Researcher: This site on a DUF2922 domain-containing protein spreads greasy side chains across strands, a helix and loops, with charged residues and backbone groups among them. How does a nanobody cover the grease while satisfying the polar groups?

The target: MPTTKTLRLTFVTSDNKKASINVPEAAGDLEEVQVRDAMDKIANANVFERKGVDLYTKAQSAQYIERTTTSVFNDSKSM

The starting nanobody: QVQLQESGGGLVQPGGSLRLSCAASGTFWNFLLMGWYRQAPGKERELVASILLAGDKNYAESVEGRFTISRDNVKNTLYLQMNSLKPEDTAMYYCRDFISESWGQGTQVTVSS

Backbone model:
Amino acid sequence: MPTTKTLRLTFVTSDNKKASINVPEAAGDLEEVQVRDAMDKIANANVFERKGVDLYTKAQSAQYIERTTTSVFNDSKSM
Amino acid sequence: QVQLQESGGGLVQPGGSLRLSCAASGTFWNFLLMGWYRQAPGKERELVASILLAGDKNYAESVEGRFTISRDNVKNTLYLQMNSLKPEDTAMYYCRDFISESWGQGTQVTVSS
């Protein structure tokens, strides 16, 4: 039964909305200072823009997200 | 702590193609945001393209539609496919890891008839 763990980094956009970067299979033991430092560097780089909006201007939050998939049915060998 | 090594540059005619590679070594976390820069003689280094670990991409207006940034997360390798090359694309091309703030040594691309 597969379980995945994603680190979601949430930023404030230049038009004061939210944008997130998902880091799949992130190490589960990252400390706050490491995550904040990385997010600050992304914000300072400011190299992502969509339709005139800078997406990652300021770090807002980071959270680990775990998803568990439980198979109820699987016919991947169907005819 | 992070090592970046570019390759794939060379001399090519206008309209030609090249594929640049950047081999990265270091921890997985350090490659969350990467990009390609270029610097022509007498000009400032400029961002060409950037890519997030998950594959989201951004391009400078001057190369959009002609260049494609991509990455292989198993090999920790960043690519820049350059099509429809123009003399104005002549520059030293640099790989950048934004988290470690590391640069590669550069690979020269020359577009000349």
């Amino acid at each position: 039964m597969p379980t995945t763990k994603t680190l979601r980094l949430t930023f404030v956009t230049s038009d004061n909305k939210k944008a997130s970067i998902n880091v799949p299979e992130a190490a589960g033991d990252l400390e706050e200072v490491q995550v904040r430092d990385a997010m600050d560097k992304i914000a300072n780089a400011n190299v992502f823009e969509r339709k005139g909006v800078d997406l990652y201007t300021k770090a807002q939050s980071a959270q680990y997200i775990e998803r568990t998939t439980t198979s109820v049915f699987n016919d991947s060998k169907s005819m | 702590q992070v090592q970046l090594q570019e390759s794939g540059g060379g001399l090519v005619q206008p309209g030609g193609s090249l594929r640049l590679s950047c081999a990265a070594s270091g921890t997985f976390w350090n490659f969350l945001l990467m990009g390609w820069y270029r610097q022509a003689p007498g000009k400032e280094r400029e961002l060409v393209a950037s890519i997030l670990l998950a594959g989201d991409k951004n391009y400078a207006e001057s190369v959009e539609g002609r260049f494609t940034i991509s990455r292989d997360n198993v090999k920790n390798t960043l690519y820049l496919q350059m099509n429809s090359l123009k003399p104005e694309d002549t520059a030293m091309y640099y790989c950048r890891d934004f988290i470690s703030e590391s640069w590669g040594q550069g690979t020269q691309v020359t577009v000349s008839s």

Modeller: Every structure and outcome here is computed, with each substitution's effect inferred from a predicted interface rather than measured. Numbering runs sequentially along each chain, without an antibody scheme. Initially, the binder's CDR1 and CDR3 meet the target's helix around A38 and I42, while CDR2 lies along target V47 to R50.

Researcher: What happens in a trial of L33P in CDR1 with D56I and N58H in CDR2?

Modeller: The modelled interaction gets much weaker. Binder L33 originally nestles against target I42, V47 and F48, D56 touches F48, and N58 hydrogen-bonds to V47's backbone. The variant has no reliable pose, so the cause is unclear.

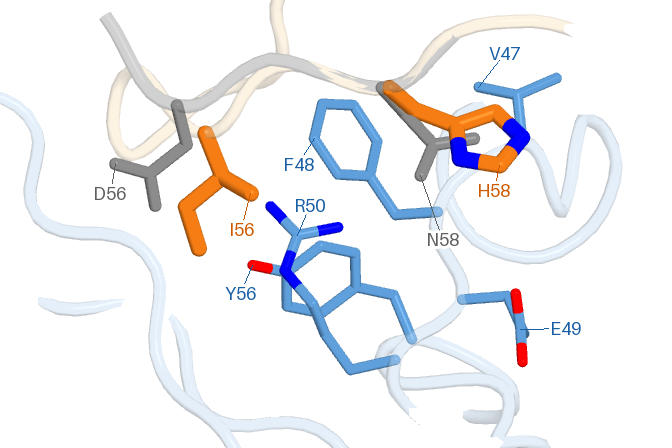
N58H and D56I, laid onto the earlier pose near target V47 to R50, with old side chains gray, new ones orange and target residues blue. Each close-up shows one of several predicted models, with close polar atoms joined by dashes; the text follows the consensus of the predictions, so the two can differ.

Researcher: And A54T, in CDR2?

Modeller: It is predicted to improve binding and becomes the baseline. Alanine has no steady contact, whereas threonine grazes target I21 and N22. Binder N58 gains a hydrogen bond to target E49's backbone, though binder L32 leaves target V23. The larger side chain may subtly reseat the loop.

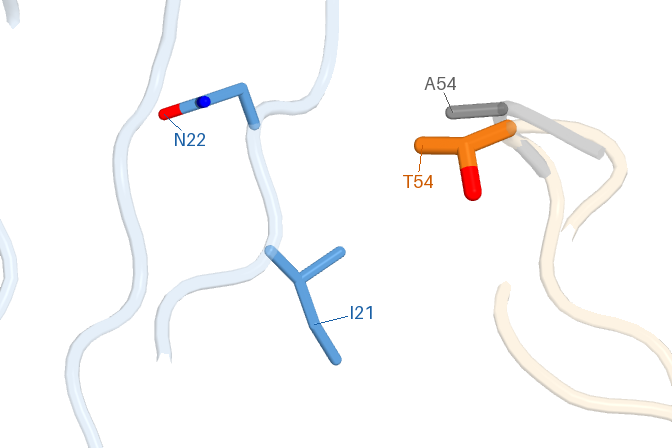
A54T beside target I21 and N22.

Researcher: What about L52F in CDR2 and I99Y in CDR3?

Modeller: The pair underperforms badly in silico. F52 keeps leucine's contacts with target I21, F48 and Y56 and adds I42. Y99 hydrogen-bonds to target D37 but gives up isoleucine's contact with I42, and binder N58 loses its bond to E49. The rings may be too bulky, though neither is tested alone.

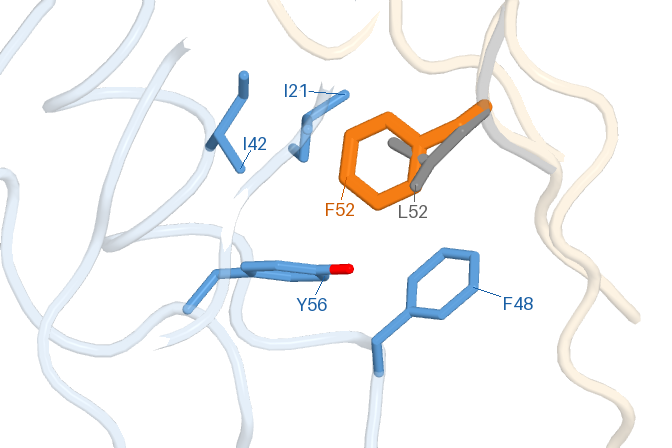
L52F among target I21, I42, F48 and Y56.

Researcher: Suppose we combine L33I, L53Y and D56N.

Modeller: That is expected to reduce affinity. I33 keeps target I42 and F48 but misses V47. In CDR2, Y53 rests on target P24 where leucine skimmed V23, and N56 brushes F48 as aspartate did. The lost V47 contact is a plausible cause.

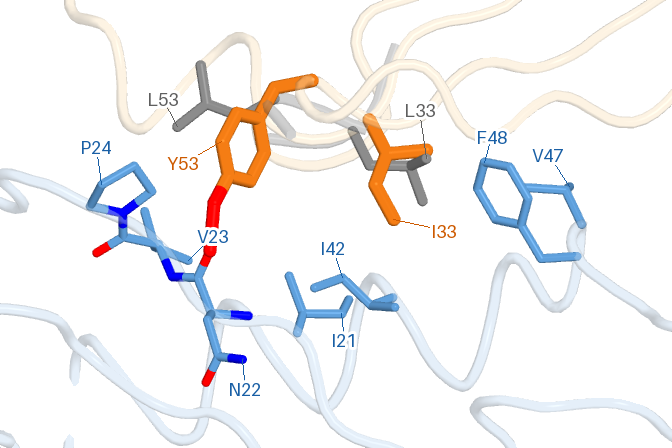
L33I and L53Y with target V23, P24, I42, V47 and F48.

Researcher: How do L53V, K57G and I99R fare?

Modeller: The modelled interaction weakens. V53 settles more firmly on target V23, and G57 retains lysine's backbone bond to target R50. R99 keeps target A38 but loses I42 and the backbone bond to K41. Arginine may suit this greasy patch poorly, especially beside a lysine, and glycine may loosen CDR2.

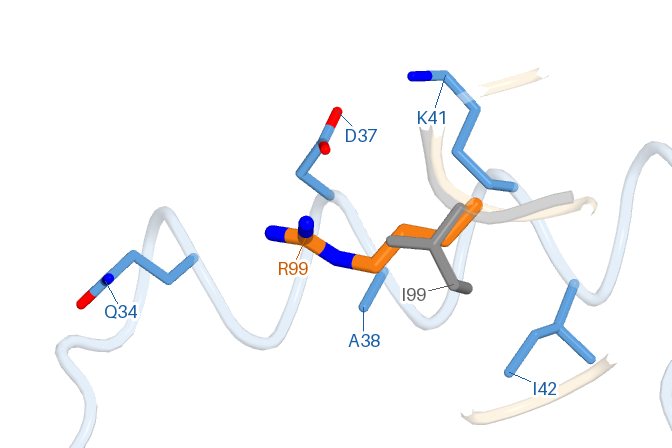
I99R near target A38, K41 and I42.

Researcher: And a trial of L52I with I99Y and E101Y in CDR3?

Modeller: It is predicted to impair binding severely. I52 loses target I21, and Y99 again misses I42. Y101 still lies against target K41 and bonds to its backbone, but lacks glutamate's complementary charge. Binder L33 also leaves I42, so poorer coverage of that residue may contribute.

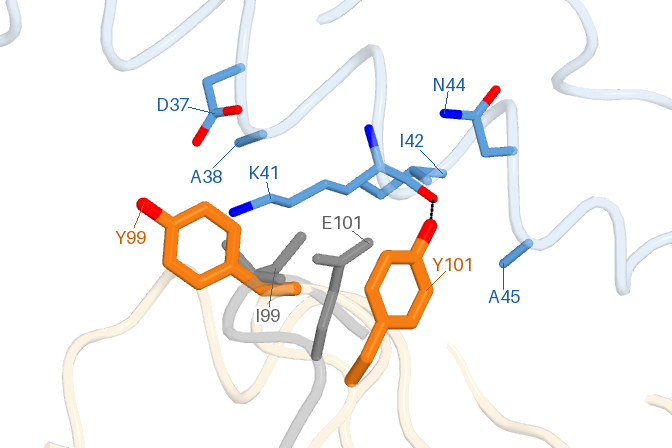
I99Y and E101Y near target A38, K41 and I42.

Researcher: What comes of L32I in CDR1, with K57T and I99V?

Modeller: This set outperforms the baseline in silico and replaces it. I32 reaches target I21 and V23 as well as I42, which leucine already touched. T57 preserves the backbone bond to target R50. V99 still covers target A38 and I42, without the bond to K41. Broader hydrophobic packing may outweigh that loss and binder N58's lost bond to V47, but the credit cannot be divided.

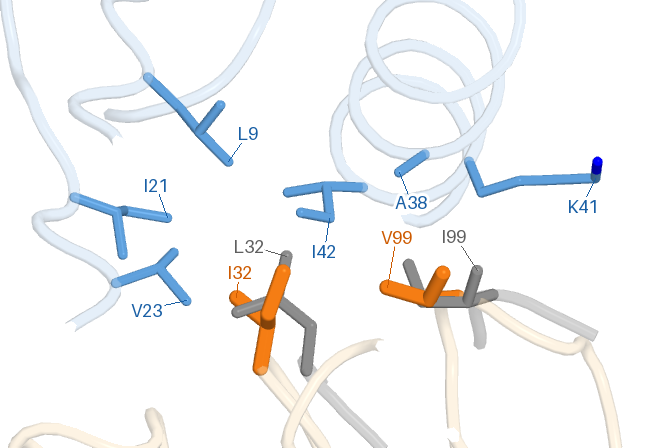
L32I and I99V with target I21, V23, A38 and I42.

Researcher: What does L33I do alone?

Modeller: It is predicted to be very harmful. The contact with target V47 disappears while those with I42 and F48 remain. Isoleucine is as greasy as leucine but branches closer to the backbone, so this position appears to demand a particular shape.

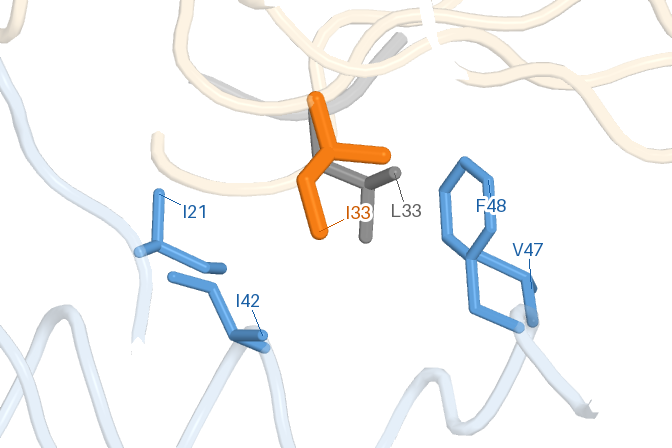
L33I beside target I42, V47 and F48.

Researcher: How about S50D and D56L, both in CDR2?

Modeller: Expected affinity drops sharply. L56 touches target F48 as aspartate did, but D50 loses serine's hydrogen bond to target V47's backbone. Binder L33 and framework L47 leave V47, and binder T57's bond to R50 goes. Burying a charge here would plausibly be costly.

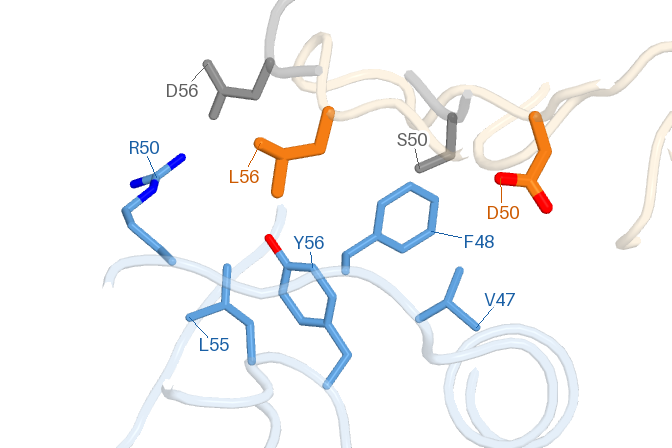
S50D and D56L near target V47, F48 and R50.

Researcher: And S50N with F28M in CDR1?

Modeller: The modelled interaction is far weaker. M28 reaches target V23 and P24, where phenylalanine had no steady partner. N50, however, only skims target V47 and F48, losing serine's bond, and binder L33, L47 and T57 suffer the same losses as with aspartate. Since asparagine is neutral, size may matter beyond charge.

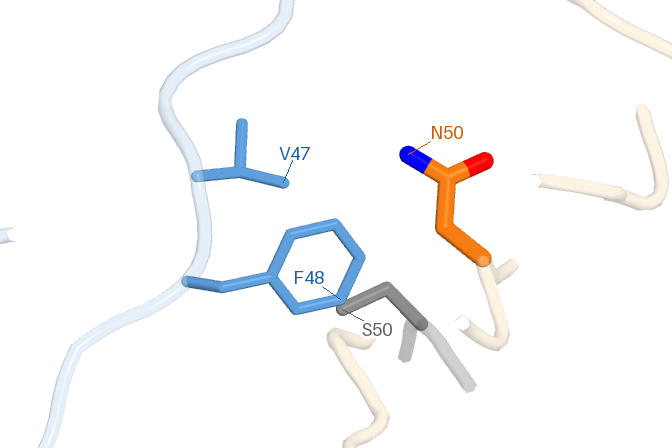
S50N beside target V47 and F48.

Researcher: What about W29L, in CDR1?

Modeller: Predicted binding is essentially unchanged, and the baseline keeps tryptophan. That ring spans target L7, L30, Q34, V35 and A38, while leucine retains just L30 and Q34. Apparently, some of this broad contact is dispensable.

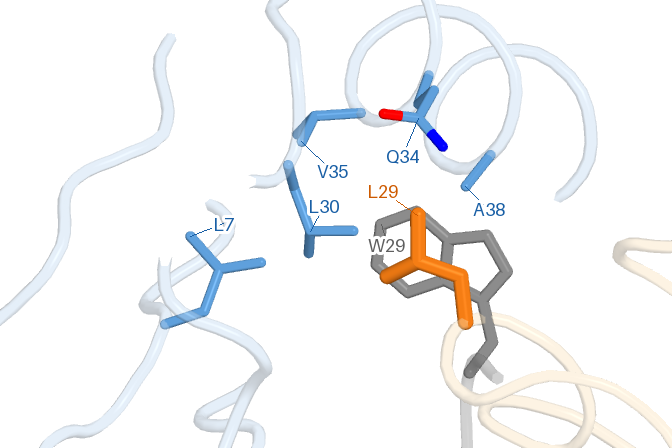
W29L with target L7, L30, Q34, V35 and A38.

Researcher: Take L33R, S50V and D56E together.

Modeller: They underperform heavily in silico. No dependable pose emerges, so the new contacts are unknown. Arginine puts a charge where leucine met target I42, V47 and F48, and valine lacks the hydroxyl that bonded to V47's backbone. Either could be disruptive, and glutamate's role beside F48 is unresolved.

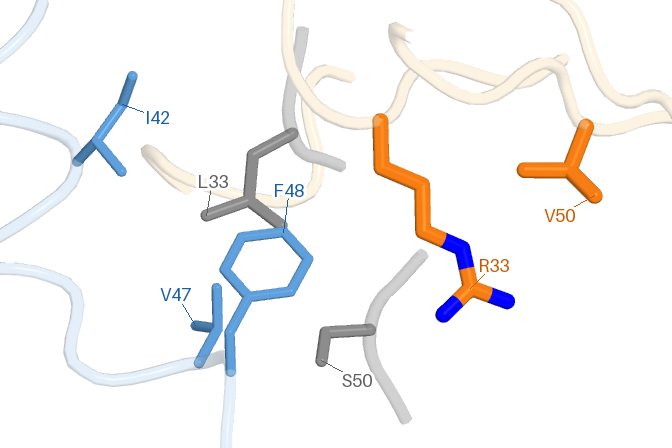
L33R and S50V near target I42, V47 and F48.

Researcher: And W29L paired with S50W?

Modeller: This is expected to reduce affinity greatly. L29 holds only target L30. W50 lies against target V47 and F48 without serine's hydrogen bond, while binder L47 leaves V47 and binder T57 loses R50. Because W29L alone is neutral on this baseline, S50W is the likely cause, perhaps by wedging the surfaces apart.

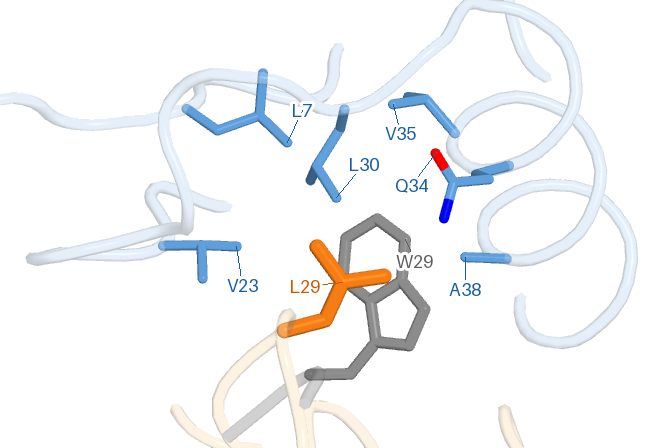
W29L near target L7, L30 and A38.

Researcher: What follows from N30S in CDR1 with L53V?

Modeller: The modelled interaction gets stronger, and both substitutions enter the baseline. S30 gives up asparagine's hydrogen bond to target P24's backbone and merely brushes V23. V53 covers target V23 and P24 as leucine did. These contacts do not explain the gain, and L53V also appeared in a losing trial.

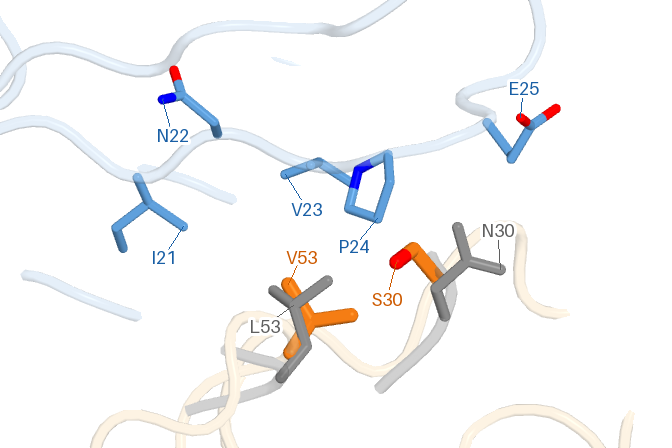
N30S and L53V near target V23 and P24.

Researcher: How does a trial of W29V, I51D and V99Q go?

Modeller: It is predicted to impair binding greatly. V29 keeps target A38 but loses L7 and L30. In CDR2, D51 drops isoleucine's faint contact with target F48. Q99 still meets target A38 and I42, but brings a polar amide to them. Each plausibly weakens hydrophobic packing, and none is isolated.

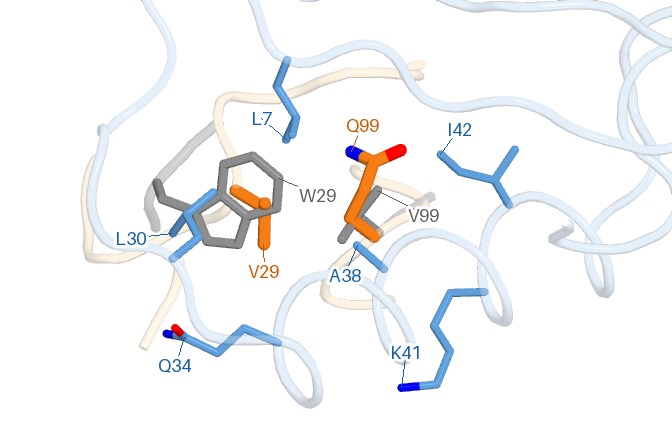
W29V and V99Q with target L7, L30, A38 and I42.

Researcher: And L33I with T54P?

Modeller: The result falls far below the baseline in silico. I33 again misses target V47, and P54 grazes target N22 but no longer I21. Binder S50 and N58 lose their bonds to the backbones of V47 and E49, respectively, though N58 regains V47. L33I is damaging alone, so proline's share is uncertain.

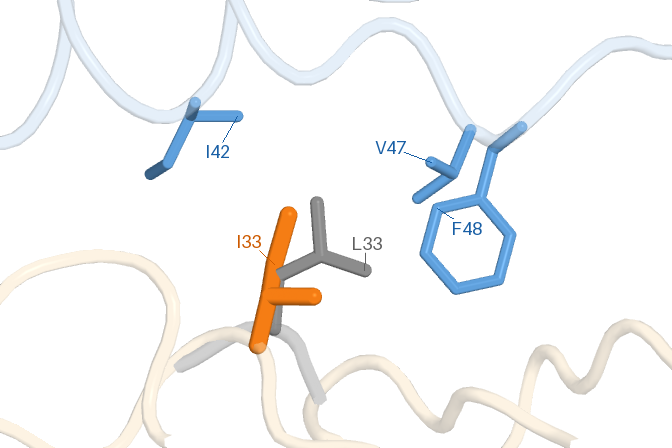
L33I near target I42, V47 and F48.

Researcher: What about W29Y, L33F and D56N?

Modeller: Predicted binding is much poorer. Y29 only brushes target Q34, abandoning L7, L30 and A38, while N56 stays on F48. F33 keeps leucine's partners and adds target A45, yet binder S50 loses its bond to V47. Touching V47 is evidently no guarantee, and the ring may crowd its neighbours.

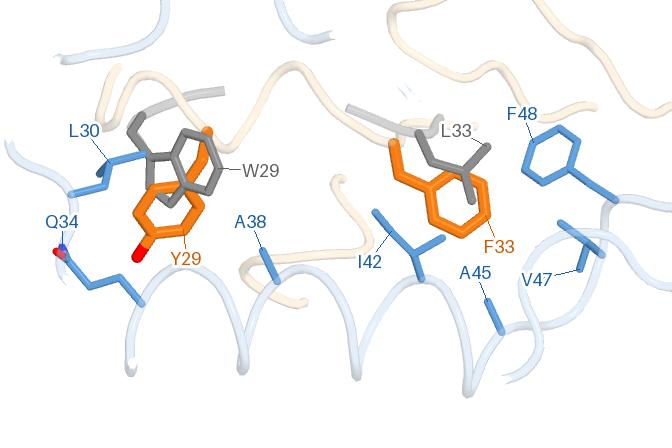
W29Y and L33F with target L30, Q34, I42, A45, V47 and F48.

Researcher: Consider S30P, L33I and D56Y.

Modeller: Together they are predicted to be very harmful. P30 gains packing against target V23 and E25, and Y56 remains on F48. I33 lacks V47 once more, and binder T57 and N58 lose their bonds to target R50 and E49. The new contacts apparently cannot offset these losses.

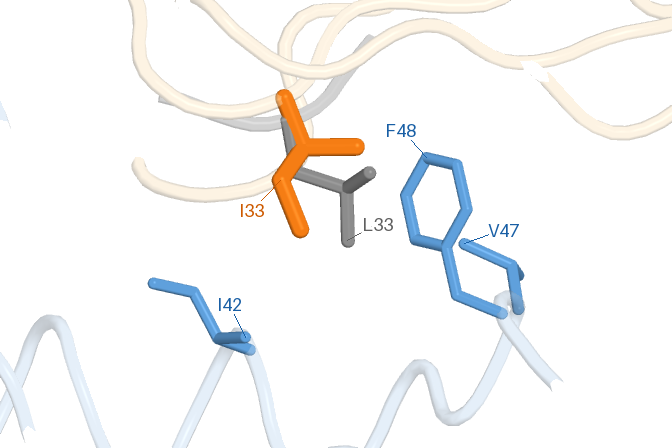
L33I with target I42, V47 and F48.

Researcher: And M34L, in CDR1?

Modeller: It is predicted to be harmless but no help, so methionine stays. Neither side chain steadily touches the target, which fits a conservative swap having little effect.

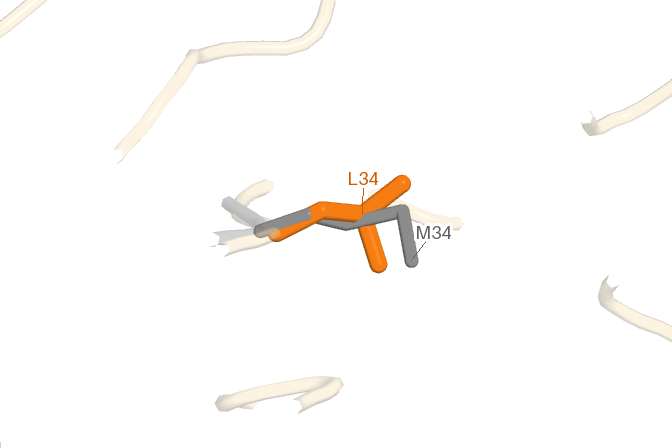
M34L, with no target residue close enough to be drawn.

Researcher: Which design comes out best overall?

Modeller: The one carrying N30S, L32I, L53V, A54T, K57T and I99V. It far outperforms the start in silico, with a confidently predicted interface, although real binding is unknown.

Its sequence: QVQLQESGGGLVQPGGSLRLSCAASGTFWSFILMGWYRQAPGKERELVASILVTGDTNYAESVEGRFTISRDNVKNTLYLQMNSLKPEDTAMYYCRDFVSESWGQGTQVTVSS

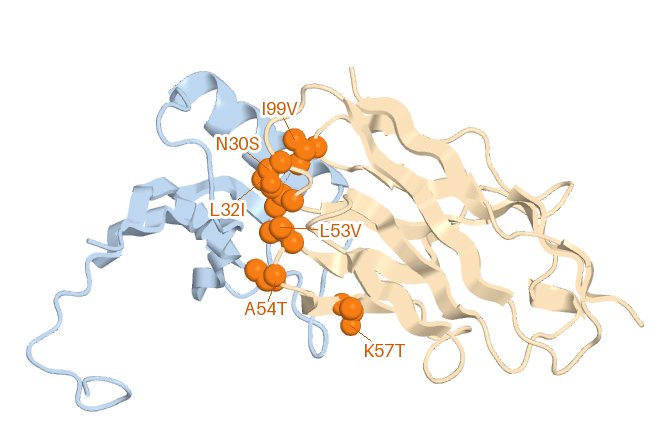
The final complex, with the target pale blue, the binder pale orange and side chains that differ from the start as orange spheres.

Researcher: What does this target want from a binder?

Modeller: The predictions favor closely fitted hydrophobic side chains around target I42, V47 and F48. Binder position 33 has the clearest preference, for leucine. Position 50 appears to need a small hydrogen-bond donor, serine, facing target V47's backbone, while binder T57 and N58 bond to target R50 and the backbone of E49.

Around that core, the predictions favor compact aliphatic residues: binder I32, L52 and V53 over the target's strand at I21 to P24, and V99 against A38 and I42. Binder L47 and F98 flank target V47, and E101 forms a salt bridge with target K41. Position 54 prefers threonine to alanine, and position 29 accepts tryptophan or leucine.

They argue against replacing binder L33 or S50, and against aromatic or polar side chains at 99, though much of that evidence comes from combined substitutions. Avoid gaining contacts at the expense of the fit around target I42 and the V47 to R50 loop.